Mutating a minibinder against a DUF3791 domain-containing protein

Target, a DUF3791 domain-containing protein from the FCB group: MTYEQLDFTTYCIGLLACRLGMNQRDVYDKLKESSILDDYIVKAYEVLHTFSSDYIADDLLGYMKEKGVIE

Starting binder: SKELEKIKKEVKKAAKNDPEEALEILLEYVEEFVEEIEEDDEDDEDEEEKKIYIEHFLKLAADVAKLKYDEKIFKLFRKIFPLLSKYL

Here is the predicted structure of the unmutated complex.
Amino acid sequence: MTYEQLDFTTYCIGLLACRLGMNQRDVYDKLKESSILDDYIVKAYEVLHTFSSDYIADDLLGYMKEKGVIE
Amino acid sequence: SKELEKIKKEVKKAAKNDPEEALEILLEYVEEFVEEIEEDDEDDEDEEEKKIYIEHFLKLAADVAKLKYDEKIFKLFRKIFPLLSKYL
Repeated sequence: MTYEQLDFTTYCIGLLACRLGMNQRDVYDKLKESSILDDYIVKAYEVLHTFSSDYIADDLLGYMKEKGVIE
Repeated sequence: SKELEKIKKEVKKAAKNDPEEALEILLEYVEEFVEEIEEDDEDDEDEEEKKIYIEHFLKLAADVAKLKYDEKIFKLFRKIFPLLSKYL
């Protein structure tokens, strides 16, 4: 994981924590549990970091719901 | 390459009217591409050329996805991405 990928991952966790009303640790645990963190957020940094924050947040929320880690 | 540029033009042209259709077209090209490289990857030393195609397909998918803020677009992008990322 590069420094830029780490920064982006932290940024995404913050977006989701705000949207879900959850603390960042719980968001991290859910993203790790669903493999979204390692298989999507980290790997797709070069592409996803160019998207708007609302786009990223809604995409990730949809993915988390699809994986069943949120309602 | 000439074939890659033709694919990009086709997808971008479709995206002017319907970004969802454009991503469906791109998905078909990506699936065909993945199928082809899985058959020929044993002794093939053109890994750099394959990575170039993969990178251009991912960028094209992202550029089209940005055109429309919609759940169906999100799902299509999430379907295209893992097909390509396993070769990165």

All structures and outcomes here are computed predictions, not measurements, and real binding may differ.

1. Q: Is the E71R/I73Y mutant predicted to lose affinity? A: Yes, heavily. In the starting binder, these helix 4 residues only graze target G62 and Y55, respectively. The mutant cannot be placed reliably, which such faint contacts do not explain. The starting binder remains the working design.

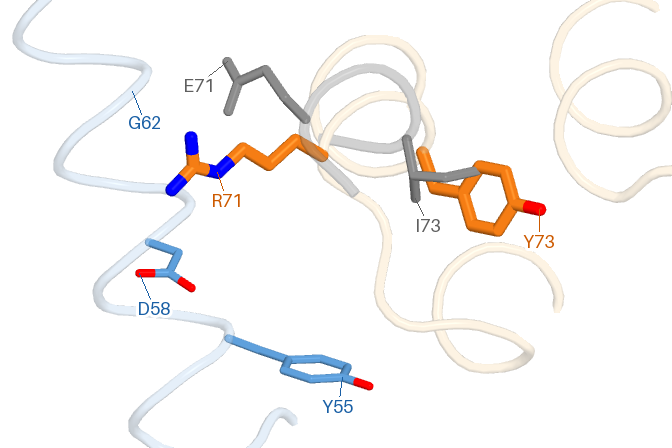
E71R/I73Y near target Y55, D58 and G62, with old side chains gray, new ones orange and target residues blue. Each close-up shows one of several predicted models, with close polar atoms joined by dashes; the text follows the consensus of the predictions, so the two can differ.

2. Q: Is K59W/Y69H predicted to strengthen or weaken binding? A: To strengthen it greatly. On helix 3, K59 has no steady partner, whereas W59 lies against target E46, V47 and T50, and binder L58 also reaches V47. In the loop, H69 keeps tyrosine's contacts with target D54, Y55 and D58, including the D58 hydrogen bond, but loses the bond to D54's backbone. The broad indole plausibly buries more surface, though neither mutation is tested alone. This becomes the working design.

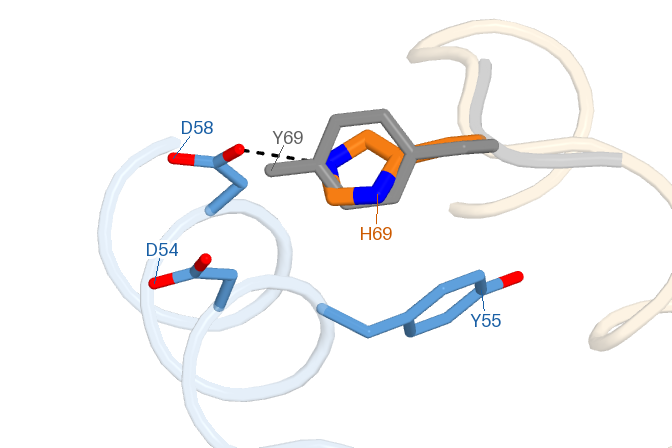
Y69H beside target D54, Y55 and D58.

3. Q: H69A/F81L: keep or toss, binding-wise? A: Toss; predicted binding worsens sharply. A69 retains target Y55 but loses D54 and D58. On helix 4, L81 trades target K43 for V47 and L48, while binder F77 shifts from target Y40 toward L48 and F51. The new hydrophobic contacts apparently cannot replace two rings and a hydrogen bond.

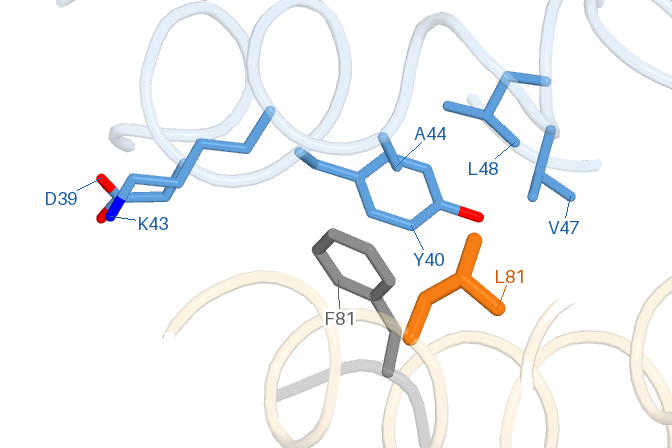
F81L among target Y40, K43, A44, V47 and L48.

4. Q: Does K66R/K68N lose predicted affinity? A: Yes. On helix 3, R66 preserves lysine's hydrogen bond to target T50 and its contact with F51, while loop position 68 still only brushes target Y55. Binder H69 loses its packing against target D58, but the mutated residues' own contacts offer no explanation.

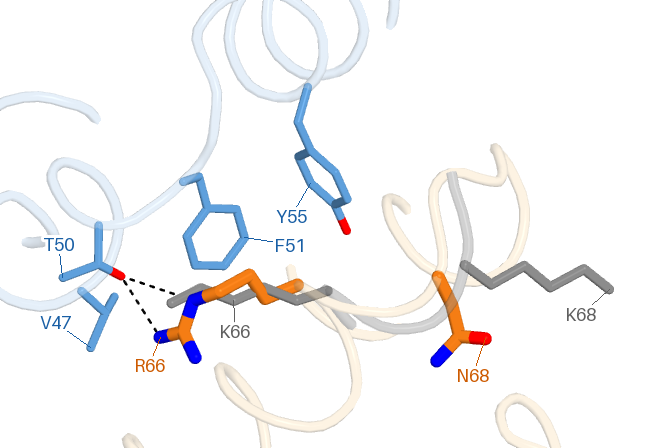
K66R/K68N near target T50, F51 and Y55.

5. Q: Is W59F/K68V expected to strengthen or weaken binding? A: To weaken it. F59 reaches target E46 and V47 but not T50, and packing is lost between binder L58 and target V47, and between binder H69 and target D58. V68 adds a backbone hydrogen bond to target Y55. The smaller ring may cover its patch less well.

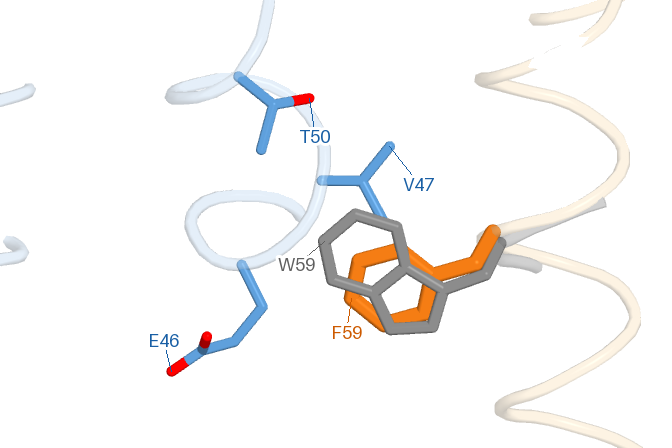
W59F beside target E46, V47 and T50.

6. Q: F74Y/F81D: keep or toss? A: Toss; modelled binding is far worse, with no dependable arrangement of the complex. In the working design's helix 4, F74 meets target Y55, D58 and D59, and F81 meets target Y40, K43 and A44. Burying a hydroxyl or, especially, a carboxylate in these places is probably costly.

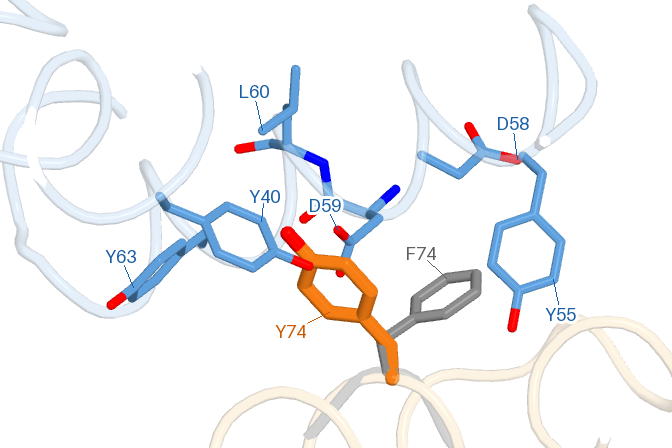
F74Y laid onto the working design's pose, near target Y55, D58 and D59.

7. Q: Is H69K/F74R predicted to lose affinity? A: Yes. K69 merely skims target D54, giving up histidine's contacts with Y55 and D58. R74 keeps phenylalanine's partners without gaining a salt bridge, and binder A65 loses its backbone hydrogen bond to target Y55. Positive charge alone seems insufficient for this acidic patch.

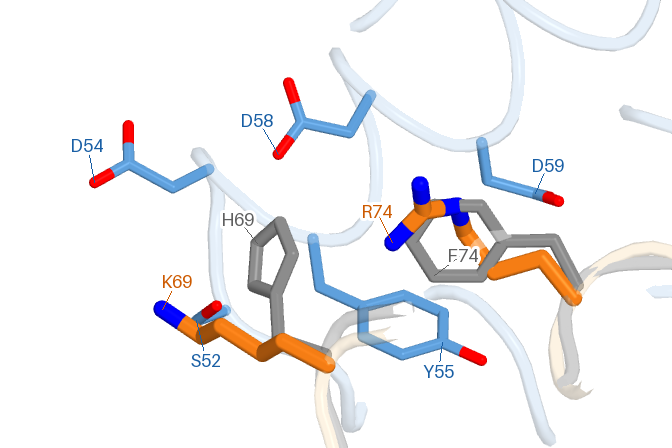
H69K/F74R near target D54, Y55, D58 and D59.

8. Q: Does K68V/F74D strengthen or weaken predicted binding? A: It weakens it severely, leaving the binder's placement uncertain. K68 has little contact to lose, but D74 would put a negative charge beside target D58 and D59, so repulsion is a likely contributor.

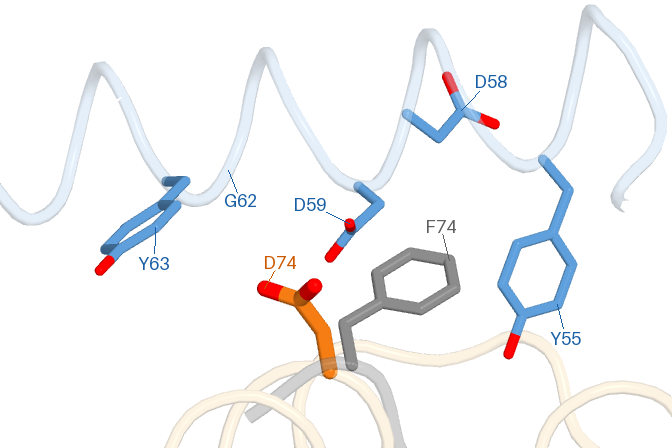
F74D laid onto the working design's pose, near target Y55, D58 and D59.

9. Q: W59K/H69E: keep or toss for binding? A: Toss; predicted binding falls steeply. Restoring K59 gives up the contacts with target E46, V47 and T50, and binder L58 leaves V47 too. E69 still touches target Y55, but sets a like charge near D58 where histidine offers a hydrogen bond. Both mutations plausibly hurt.

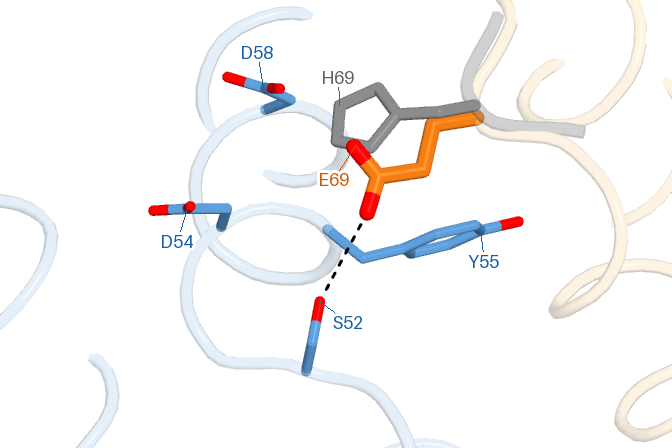
H69E beside target D54, Y55 and D58.

10. Q: Does W59K/H69D lose computed affinity? A: Yes, a great deal. The tryptophan's contacts vanish again, and D69 touches target Y55 with its charge close to D58. Shortening the acid does not appear to remove the repulsion, though its cost cannot be separated from that of W59K.

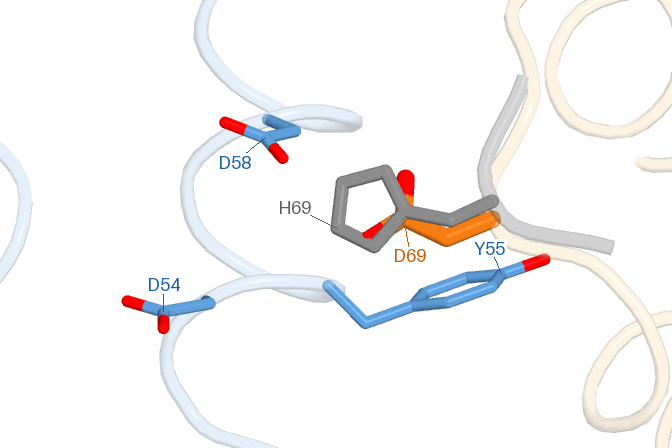
H69D beside target D54, Y55 and D58.

11. Q: Is K66A/F81Y predicted to strengthen or weaken binding? A: To weaken it greatly. A66 keeps target F51 but loses T50, hydrogen bond included. Y81 leaves target K43 and bonds to the backbone of D39, while binder S85 gains a backbone hydrogen bond to target K43. Binder A65 and R78 lose contact with target F51 and Y40, respectively. The losses seem to outweigh the new bonds.

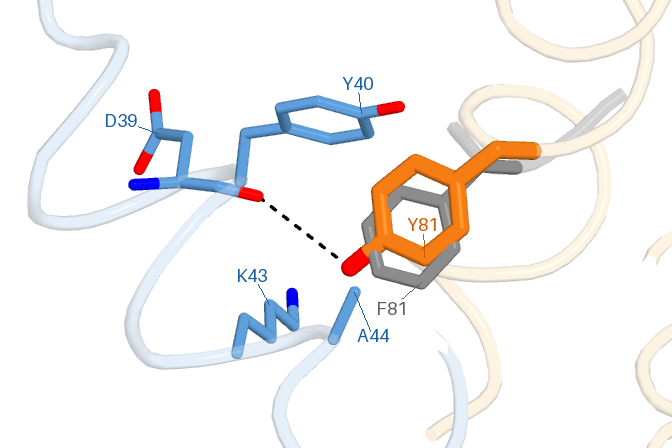
F81Y among target D39, Y40, K43 and A44.

12. Q: R78V/F81I: keep or toss? A: Toss; predicted binding is much poorer, and no trustworthy complex emerges. On helix 4, R78 rests against target Y40 and Y63, hydrogen bonds to D59's backbone and forms salt bridges with D59 and E66. Valine lacks the reach and charge for this, and isoleucine lacks F81's flat ring, so both may contribute.

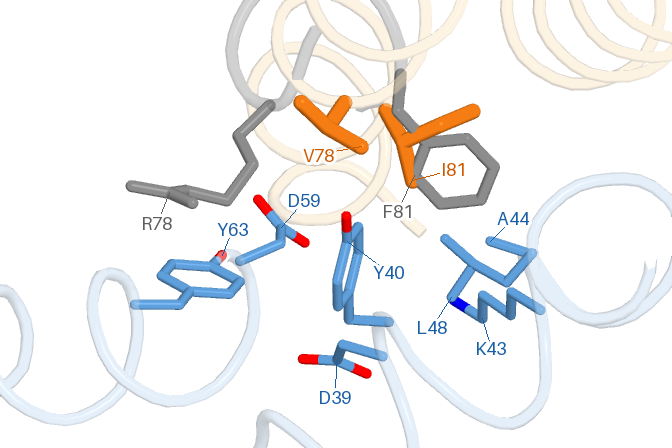
R78V/F81I near target Y40, K43, A44, D59 and Y63.

13. Q: Is A62M/F81Y expected to lose affinity? A: Yes, by a wide margin, and its position on the target is unresolved. On helix 3, little A62 sits against target V47 and F51, where methionine may not fit. The hydroxyl added at binder position 81, near target Y40 and A44, could also interfere.

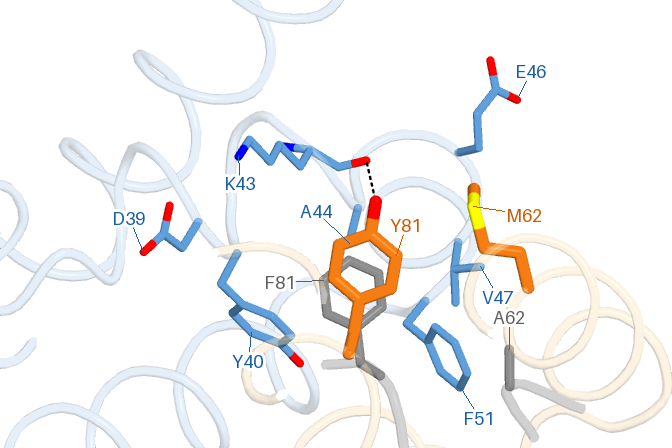
A62M/F81Y near target Y40, A44, V47 and F51.

14. Q: Does F74R/R78V strengthen or weaken modelled binding? A: It weakens it drastically, with no reliable placement. The mutations remove the ring against target Y55 and the arginine bridging target D59 and E66. An arginine at binder position 74 apparently cannot stand in for one at 78.

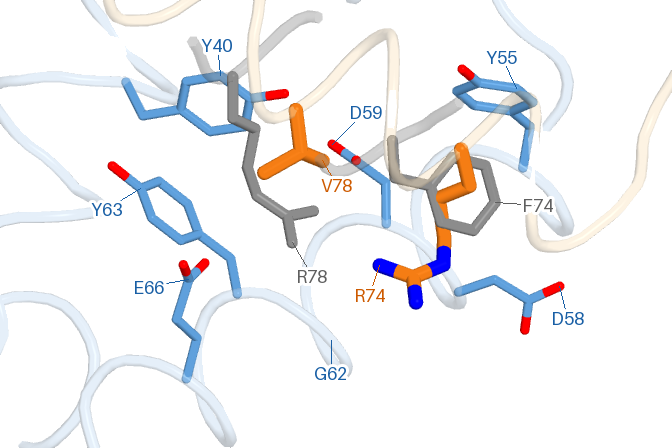
F74R/R78V near target Y40, Y55, D59, Y63 and E66.

15. Q: F74M/R78N: keep or toss? A: Toss; predicted binding is far worse. M74 exchanges target D58 for F51 and I56, while N78 hydrogen bonds to target Y40 but cannot make salt bridges. The binder shifts, bringing H69 to target T50 and F51 and pulling W59 off target E46 and V47. This suggests that R78 helps hold the binder in register.

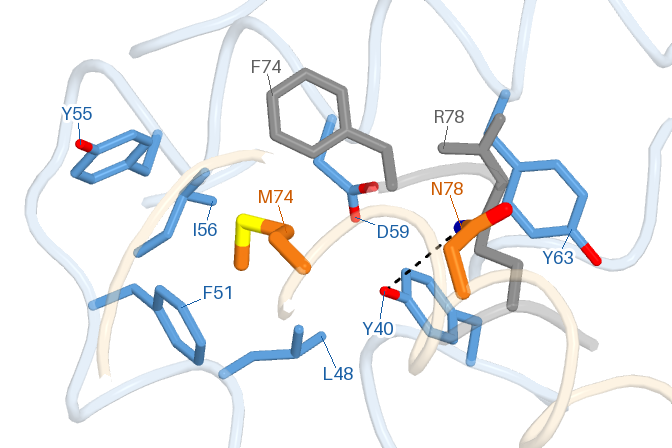
F74M/R78N among target Y40, F51, Y55, I56, D59 and Y63.

16. Q: Is F74I/P82L predicted to lose affinity? A: No, it is predicted to gain affinity. I74 keeps target Y55 and D59 but releases D58. On helix 4, L82 reaches target Y63, whereas proline has no steady contact. Binder L58 and A62 lose target V47, and binder A65 loses its backbone bond to target Y55. The new contact, or a steadier helix without proline, may compensate, though neither mutation is isolated. This becomes the working design.

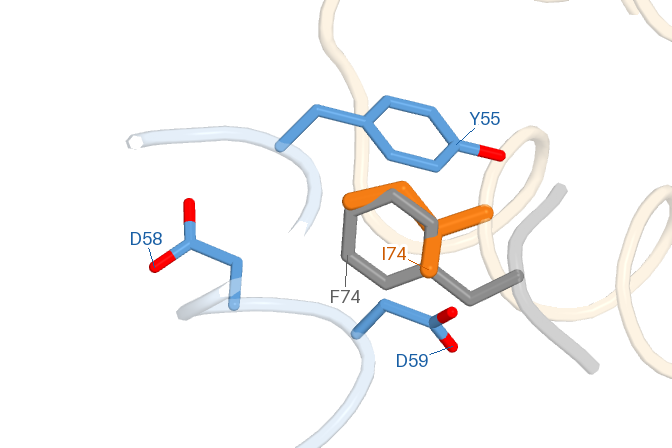
F74I beside target Y55, D58 and D59.

17. Q: Is K66M/S85Y predicted to strengthen or weaken binding? A: To weaken it greatly. M66 touches target V47 in place of T50 and F51, and the T50 hydrogen bond is gone. On helix 4, Y85 leans on target K43, which serine hardly reaches, but this apparently does not offset the loss.

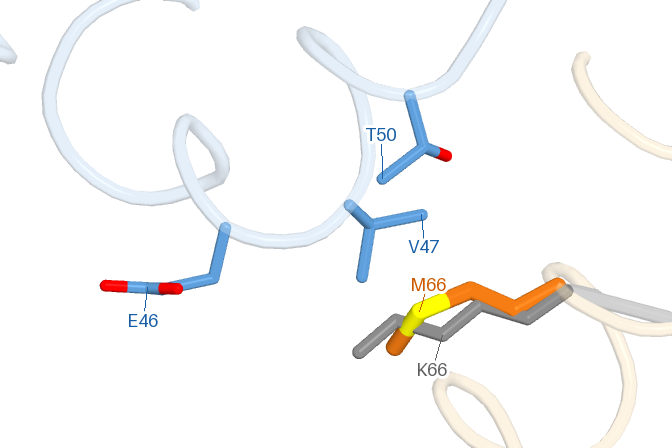
K66M near target E46, V47 and T50, with the old binder laid onto the new pose.

The best design overall is mutant 16, which carries K59W/Y69H/F74I/P82L. Its interface is confidently modelled, and it is predicted to bind far better than the starting binder.

Final sequence: SKELEKIKKEVKKAAKNDPEEALEILLEYVEEFVEEIEEDDEDDEDEEEKKIYIEHFLWLAADVAKLKHDEKIIKLFRKIFLLLSKYL

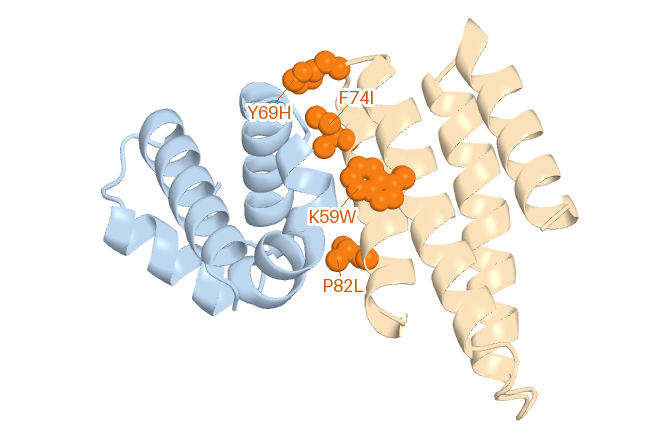
The final complex, with the target pale blue, the binder pale orange and the K59W/Y69H/F74I/P82L side chains as orange spheres.

What does this target want from a binder? Because the mutations come in pairs, preferences at single positions are inferences. On binder helix 3, the predictions favor tryptophan at 59 over target E46, V47 and T50, small residues at 62 and 65 against target F51, and lysine at 66 hydrogen bonding to target T50. In the loop, they favor a polar ring at 69, such as histidine, that lies against target Y55 and bonds to D58.

On binder helix 4, they favor hydrophobic residues at 74 and 77, facing target Y55 and V47 respectively, and arginine at 78 to pair with target D59 and E66. Phenylalanine at 81 suits target Y40, K43 and A44, and leucine at 82 suits target Y63. The predictions argue against acids at binder positions 69, 74 and 81, extra bulk at 62, and giving up the polar contacts of K66 or R78 for packing elsewhere.